Designing a nanobody against a Microbacteriaceae N-acetyltransferase

The nanobody covers a surface of this N-acetyltransferase made of an arginine-rich loop, the start of the helix that follows it, and a second helix bearing aromatic side chains. All structures and outcomes here are computed predictions, untested by experiment.

Target sequence: MSTMIRNEPGQNRYTIALDDQVAGFADYRLEGSRIVFTRTEVDPRRRKAGLAGALVEYALDDVRTSSALTVVPQCTFVAHFIDAHPDYQELVDRG

Starting binder: EVQLVESGGGLVQAGGSLRLSCVASGITSLILGLAWYRQPPGNERDWVATIYDPDTYYADSVKGRFTVSRDNAKNTLYLQMNSLEPEDTATYYCWDEIYMIWGQGTLVTVSS

This is the structural model for those sequences.
Amino acid sequence: MSTMIRNEPGQNRYTIALDDQVAGFADYRLEGSRIVFTRTEVDPRRRKAGLAGALVEYALDDVRTSSALTVVPQCTFVAHFIDAHPDYQELVDRG
Amino acid sequence: EVQLVESGGGLVQAGGSLRLSCVASGITSLILGLAWYRQPPGNERDWVATIYDPDTYYADSVKGRFTVSRDNAKNTLYLQMNSLEPEDTATYYCWDEIYMIWGQGTLVTVSS
């Protein structure tokens, strides 16, 4: 079972796929120098543990390395993820 | 430190019932993505049930027999297992998606 995560800027979302089948997404909205994470959804069948965490981890790493955007964690999952992994707090504090 | 501790496993006859608990400690906020997995002897860990408040989801093999629930005041996830079958024999694990951690597991043995 192969896992692939991509930013899909034409759809304003990061996606996670298992064996080329989309299993989840993290939606965002761009507002100037801010990226607002609005919704995180993953396959409710949970065929593999850690899909939502891996997706959000990738997305936050991508924002950190590929942009100067400030993260706004409007999505409850992303907000709690940052609380649980405080190294990502710097992305909220950019600005 | 964040920990998940499962309990309630044991030996039970086929047709019987058991309730598992998973207590989350070191967590001060809402637990959003808790799940039960199980590992039968000599096999991979298989998904059993998930609570994504307010929704619950079940593997086809346990649907109608198992019920997942939680008590937010106690940071505890439950798995009520009814009509147990020998193929339900496994170590049952709790998983937290936010912290990306497993519990230590609790062994359930269903005898015929």

Numbering is sequential along each chain, with no antibody scheme applied. Target residues are marked "target", and all others belong to the binder, whose variable loops are CDR1, CDR2 and CDR3. Each variant is made from and compared with the current lead, the best design so far.

1. Problem: In the starting design, L32 in CDR1 rests on target T76, F77 and H80, while E97 in CDR3 hydrogen-bonds to the backbone of target G50, L51, A52 and G53. Is L32E/E97D bad news for binding? Solution: Yes, predicted binding falls, and the variant is dropped. E32 only grazes the target, and D97 keeps only the bond to target G50. The shorter aspartate probably reaches less well into the start of the helix, where exposed backbone NH groups suit a carboxylate, though losing leucine may also matter.

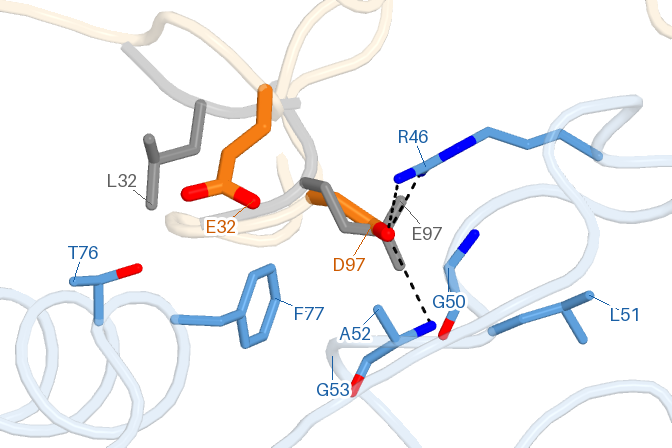
L32E/E97D near target G50 to G53, T76 and F77, with old side chains gray, new ones orange and target residues blue. Throughout, dashed lines are the polar contacts of just the one model drawn; the description keeps to bonds found in a majority of the models.

2. Problem: L32 lies against target T76, F77 and H80, and T50 in CDR2 just brushes target P44 and R46. Does L32F/T50D leave binding unchanged? Solution: Yes, predicted binding is about the same, so the current lead stays. F32 keeps leucine's partners, and D50 forms a salt bridge with target R47. Framework W47 trades target R45 and R46 for target R47, so gains and losses may cancel.

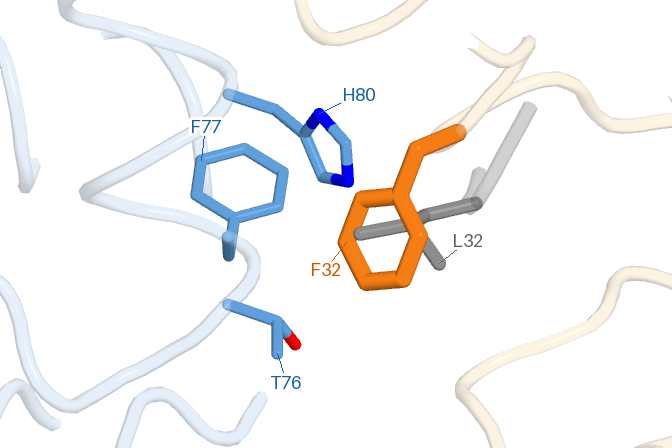
L32F beside target T76, F77 and H80.

3. Problem: W95 in CDR3 covers target A49 and G50, next to where E97 holds the target backbone. Is W95L/E97D an improvement or a regression? Solution: A large predicted regression, and it is discarded. The binder cannot be placed reliably, so its new contacts are unknown. Shrinking both side chains plausibly loosens the fit where the target's loop becomes a helix.

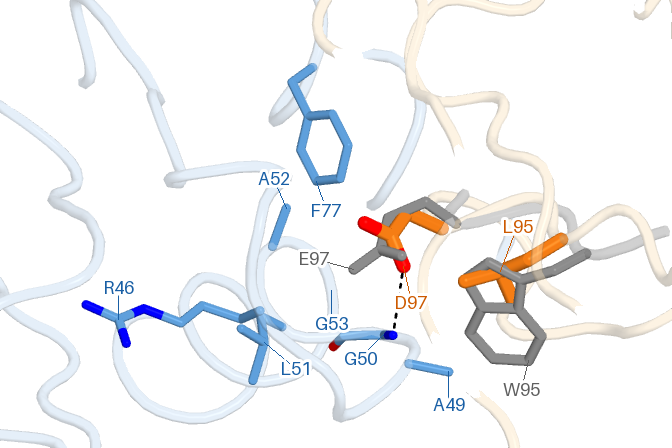
W95L/E97D with target A49 to G53 and F77.

4. Problem: In CDR2, T50 skims target P44 and R46, and Y52 skims target R46 and F77. Does T50N/Y52V weaken or strengthen the binder's grip? Solution: It greatly strengthens the predicted grip and becomes the current lead. N50 hydrogen-bonds to the backbone of target P44 and R46, and V52 sits against target P44. W47 also gains target R47, and Y57 gains target R45. Asparagine's amide probably reaches backbone that threonine cannot, while compact valine suits the proline ring, but their contributions are not separated here.

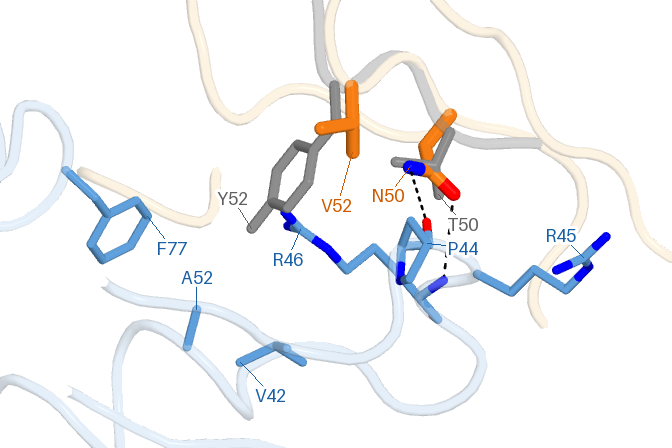
T50N/Y52V with target P44, R45, R46 and F77.

5. Problem: G33 in CDR1 has no lasting contact, and I98 in CDR3 leans on target F77 and H80. If the binder carried G33Y/I98V, would binding get stronger? Solution: Yes, it is predicted to, and both substitutions are carried forward. Y33 meets target F77 and H80 and hydrogen-bonds to that histidine. V98 keeps isoleucine's contacts, including a bond from its own backbone to target H85. The added ring and hydroxyl offer a plausible explanation, although valine may contribute.

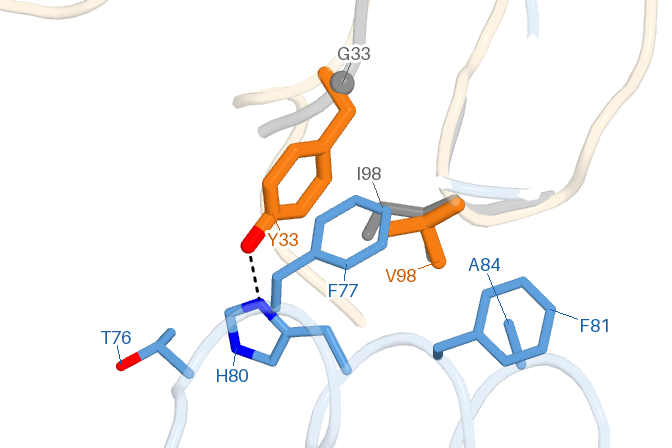
G33Y/I98V with target F77, H80 and F81.

6. Problem: Y33 and V98 both touch target F77 and H80, with Y33 hydrogen-bonded to the latter. Is Y33F/V98F bad news for binding? Solution: Yes, modelled binding weakens, and the current lead stands. F33 loses the hydrogen bond and moves to target R46, while F98 keeps valine's partners. The missing hydroxyl, crowding by the larger residue at 98, or both could be responsible.

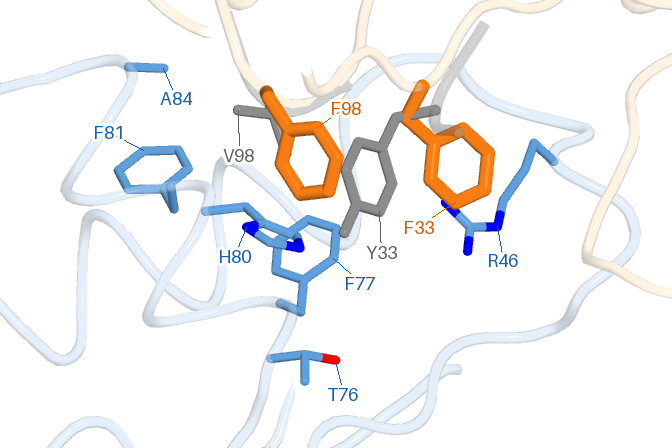
Y33F/V98F with target R46, F77 and H80.

7. Problem: V98 contacts target F77 and H80, and its neighbour Y99 rests on target A84. Does V98I/Y99H leave binding unchanged? Solution: Yes, it is predicted to perform on par, and is not adopted. I98 additionally reaches target F81, and H99 stays on target A84. Both positions appear to tolerate a side chain of similar shape.

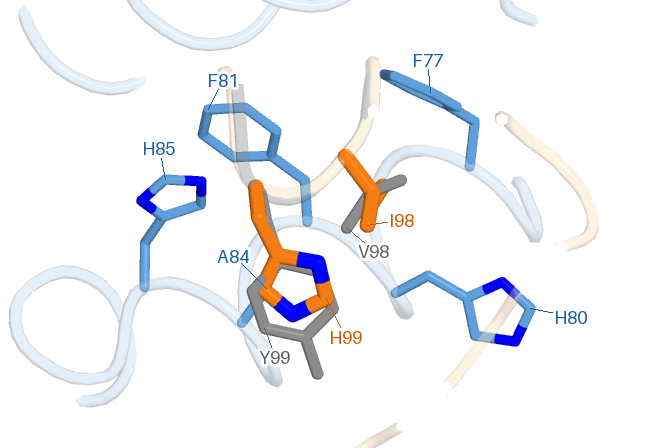
V98I/Y99H with target F77, H80, F81 and A84.

8. Problem: Y33 hydrogen-bonds to target H80 and, like V98, presses against target F77 and H80. Is Y33F/V98T an improvement or a regression? Solution: A regression in predicted binding, so it is set aside. F33 keeps the packing but lacks the hydrogen bond, and T98 adds target F81. Both Y33F variants lose ground, which suggests that the hydroxyl matters, although polar threonine may also sit poorly among aromatic rings.

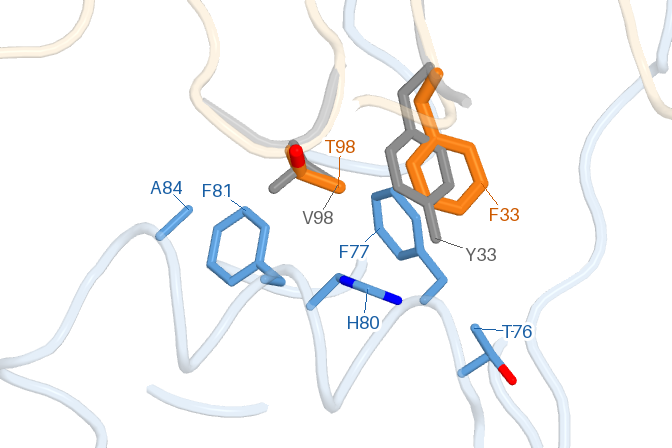
Y33F/V98T with target F77, H80 and F81.

9. Problem: In the current lead, L32 no longer makes a consistent contact, and Y99 lies on target A84. Does L32Y/Y99H weaken or strengthen the grip? Solution: It strengthens the modelled grip, and this variant takes over as the current lead. Y32 also lacks a regular partner, H99 remains on target A84, and L30 now meets target H80. Tyrosine may reposition CDR1, but the substituted residues' own contacts do not explain the gain.

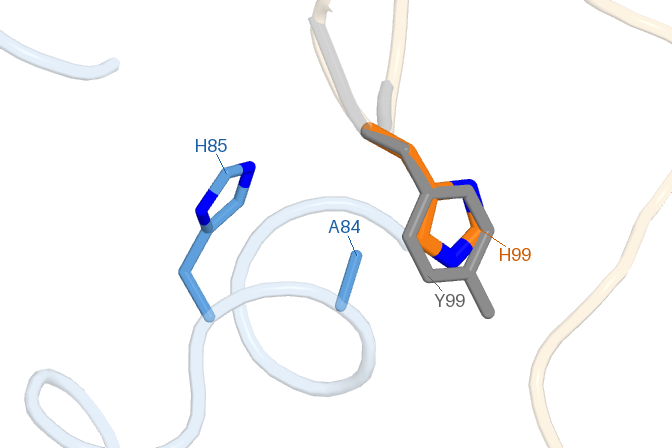
Y99H beside target A84 and H85.

10. Problem: V98 touches target F77 and H80, while M100 in CDR3 lies against target G53 and F81. If the binder carried V98L/M100W, would binding get stronger? Solution: No, it is expected to weaken sharply, and neither substitution is kept. L98 adds target F81 and A84, and W100 adds target E57 and H85, but N50 loses its bond to target R46. Extra bulk in CDR3 may shift the binder at the expense of its hold on the loop.

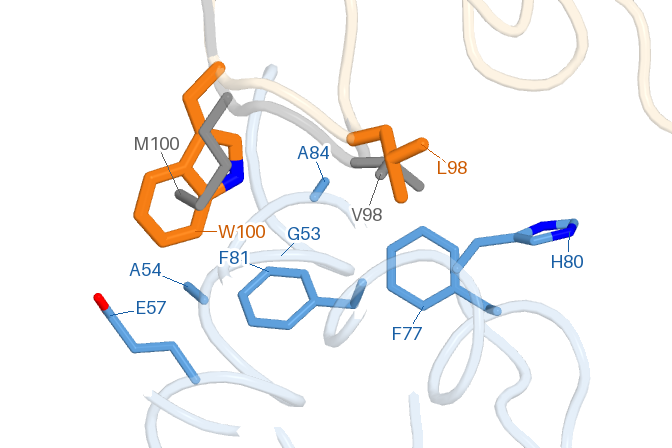
V98L/M100W with target G53, E57, F77, H80 and F81.

11. Problem: In CDR2, V52 touches target P44, and Y57 covers target P44 and R45. Is V52I/Y57F bad news for binding? Solution: Yes, computed binding declines, and the current lead remains. Both residues keep their partners and framework Y37 gains target K48, yet N50 again loses its bond to target R46. Even conservative changes may disturb the alignment with this loop.

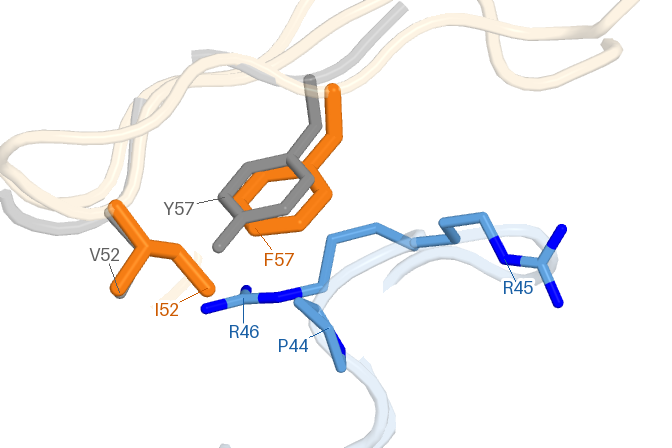
V52I/Y57F with target P44, R45 and R46.

12. Problem: T28 in CDR1 lightly touches target D83 and A84, and E97 bonds to the backbone of target G50 to G53. Does T28P/E97G leave binding unchanged? Solution: No, predicted binding drops steeply, and the variant is rejected. No dependable arrangement of the complex emerges. Glycine has no carboxylate to cap the target helix, a likely cause, although proline could also distort CDR1.

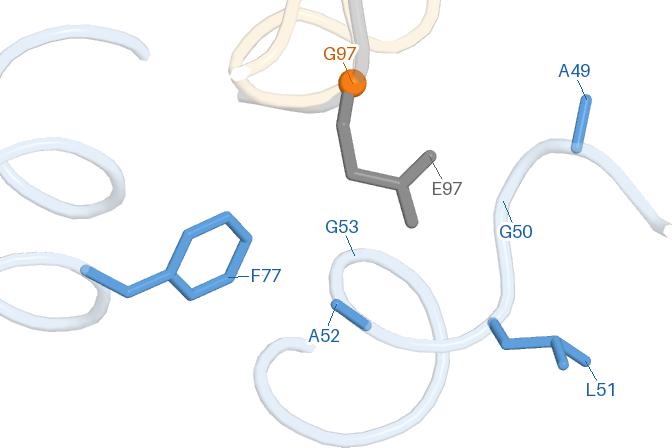
E97G laid onto the earlier design's pose, with target A49 to G53 and F77.

13. Problem: L30 in CDR1 rests on target H80, and N50 bonds to the backbone of target P44 and R46. Is L30P/N50T an improvement or a regression? Solution: A large regression in modelled binding, so the current lead holds. P30 loses touch with the target, and T50 merely grazes target P44. Y33 leaves target H80, Y37 loses a backbone bond to target R46, and Y32 settles on target T76, F77 and H80. Either substitution might drive this broad rearrangement.

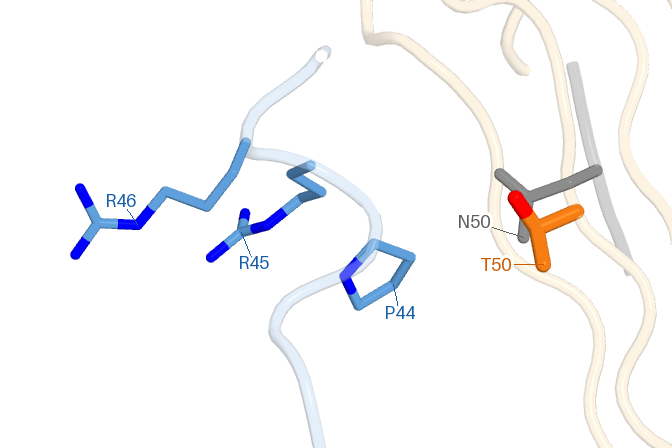
N50T beside target P44, R45 and R46.

14. Problem: L30 contacts target H80, and W95 lies across target A49 and G50. Does L30R/W95F weaken or strengthen the grip? Solution: It weakens the predicted grip and is not retained. R30 and F95 keep the same partners, but Y37 loses its bond to the backbone of target A49. Tryptophan's broader ring may support this patch better, and arginine may be unwelcome near an already basic surface.

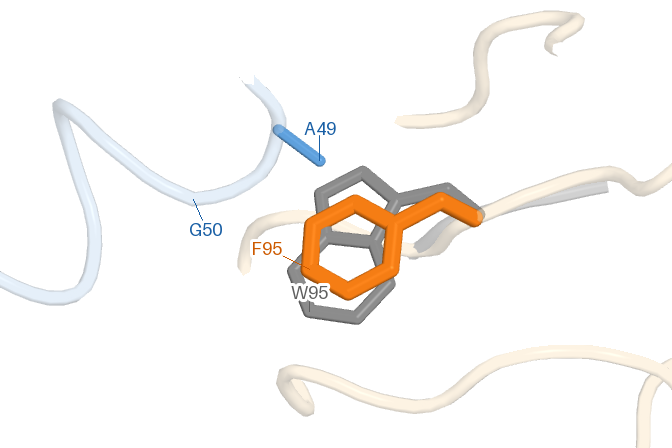
W95F beside target A49 and G50.

15. Problem: N50 holds the backbone of target P44 and R46, while D55 in CDR2 has no regular partner. If the binder carried N50T/D55E, would binding get stronger? Solution: No, it is predicted to be far weaker, and the current lead stays. E55 finds no partner either, T50 loses the backbone bonds, and Y32, Y33 and Y37 change just as in variant 13. That repetition points to the shared N50T as the likely cause.

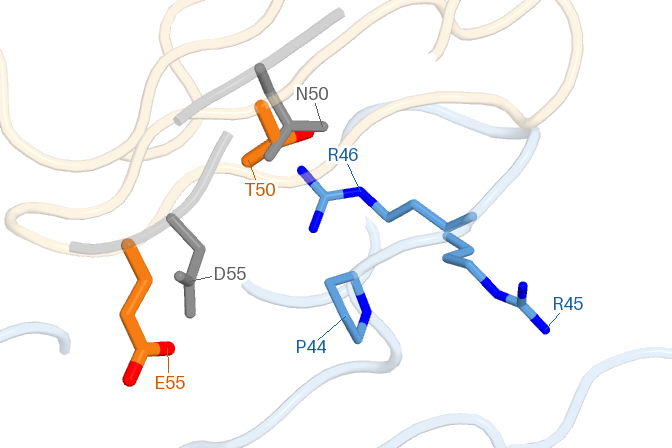
N50T/D55E with target P44, R45 and R46.

16. Problem: L30 leans on target H80, and V52 on target P44. Is L30V/V52K bad news for binding? Solution: Yes, expected binding falls, and the variant is dropped. V30 makes no lasting contact, while K52 still touches target P44. Valine may be too short to reach the histidine, and lysine brings a positive charge close to the target's arginines.

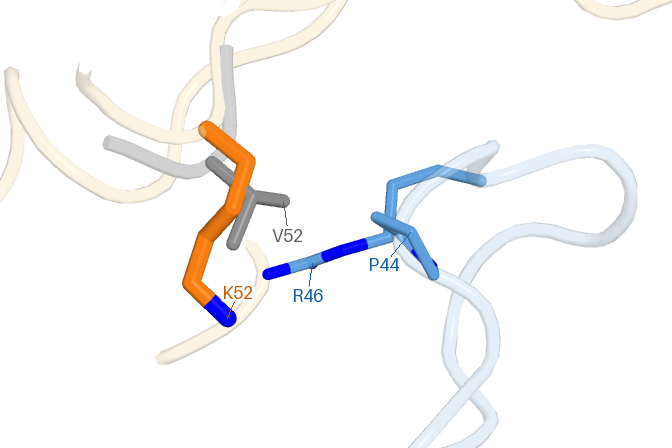
V52K beside target P44 and R46.

17. Problem: T28 brushes target D83 and A84, and W95 covers target A49 and G50. Does T28D/W95T leave binding unchanged? Solution: No, computed binding goes far down, and the current lead is kept. The binder's placement is too uncertain to assign contacts. Threonine probably cannot replace a broad ring over these small residues, and D28 might also repel target D83.

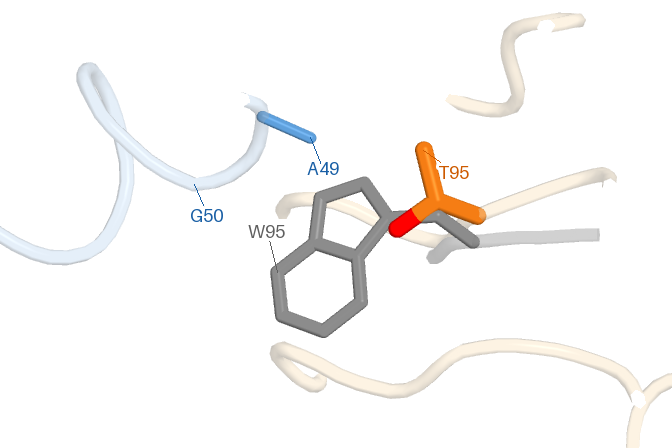
W95T beside target A49 and G50.

18. Problem: V52 sits on target P44, and H99 on target A84. Is V52P/H99I an improvement or a regression? Solution: A severe predicted regression, which is not carried forward. I99 still touches target A84, but P52 disengages. The bonds from N50 to target P44 and from Y37 to target R46 disappear, as does W47's contact with target R46. Proline's constrained backbone may reshape CDR2, though a cost from H99I cannot be excluded.

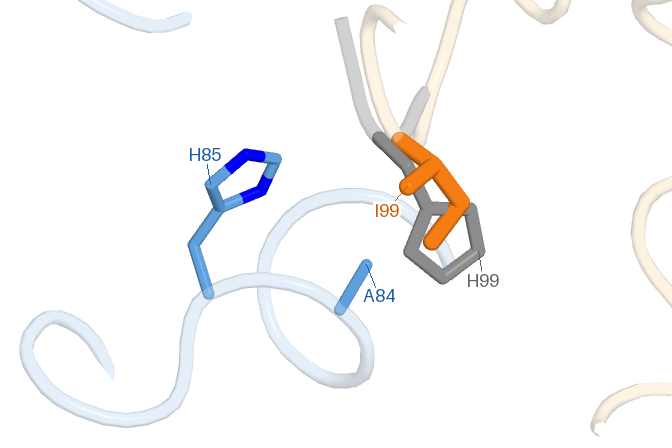
H99I beside target A84 and H85.

19. Problem: Y33 lies against target F77 and bonds to target H80, while Y57 covers target P44 and R45. Does Y33E/Y57K weaken or strengthen the grip? Solution: It greatly weakens the modelled grip, leaving the current lead in place. E33 retains only target F77, and K57 scarcely reaches target R47. Y37 loses its bond to target R46, and W47 leaves target R45 and R46. Removing both rings probably costs packing, and the basic loop may repel lysine.

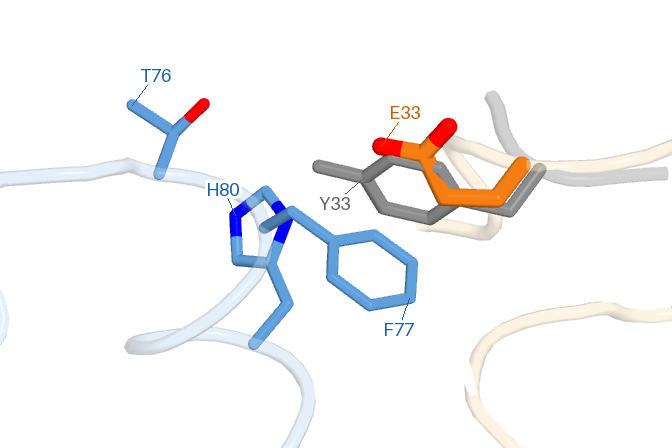
Y33E beside target T76, F77 and H80.

The best design overall is variant 9, which carries L32Y/G33Y/T50N/Y52V/I98V/Y99H relative to the start. It is predicted to bind far better than the starting binder, and its interface is modelled with confidence.

Final binder: EVQLVESGGGLVQAGGSLRLSCVASGITSLIYYLAWYRQPPGNERDWVANIVDPDTYYADSVKGRFTVSRDNAKNTLYLQMNSLEPEDTATYYCWDEVHMIWGQGTLVTVSS

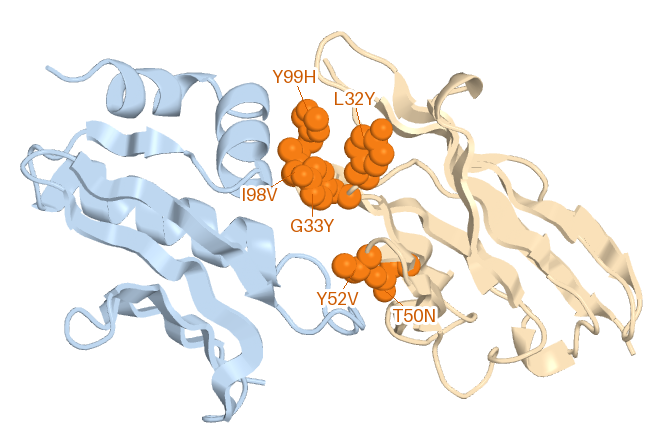
The whole final complex, with the target pale blue, the binder pale orange and side chains that differ from the start as orange spheres.

Because substitutions come in pairs, the preferences of single positions are inferences. Where the target's loop turns into a helix, the predictions favor glutamate at 97, long enough to bond with the backbone of target G50 to G53, and a broad tryptophan at 95 over target A49 and G50. Along the loop, they favor asparagine at 50 for backbone hydrogen bonds, compact valine at 52 against target P44, and aromatic support from Y37, W47 and Y57. On the aromatic helix, they favor tyrosine at 33, with its hydroxyl available to target H80, alongside leucine at 30, valine or isoleucine at 98, and flexible methionine at 100.

The predictions argue against shortening 97, shrinking 95, restoring threonine at 50, putting proline at 52, adding bulk at 98 and 100 together, or placing lysine beside the basic loop. They favor preserving the hydrogen bonds to the target's backbone and to target H80 over adding contacts at their expense.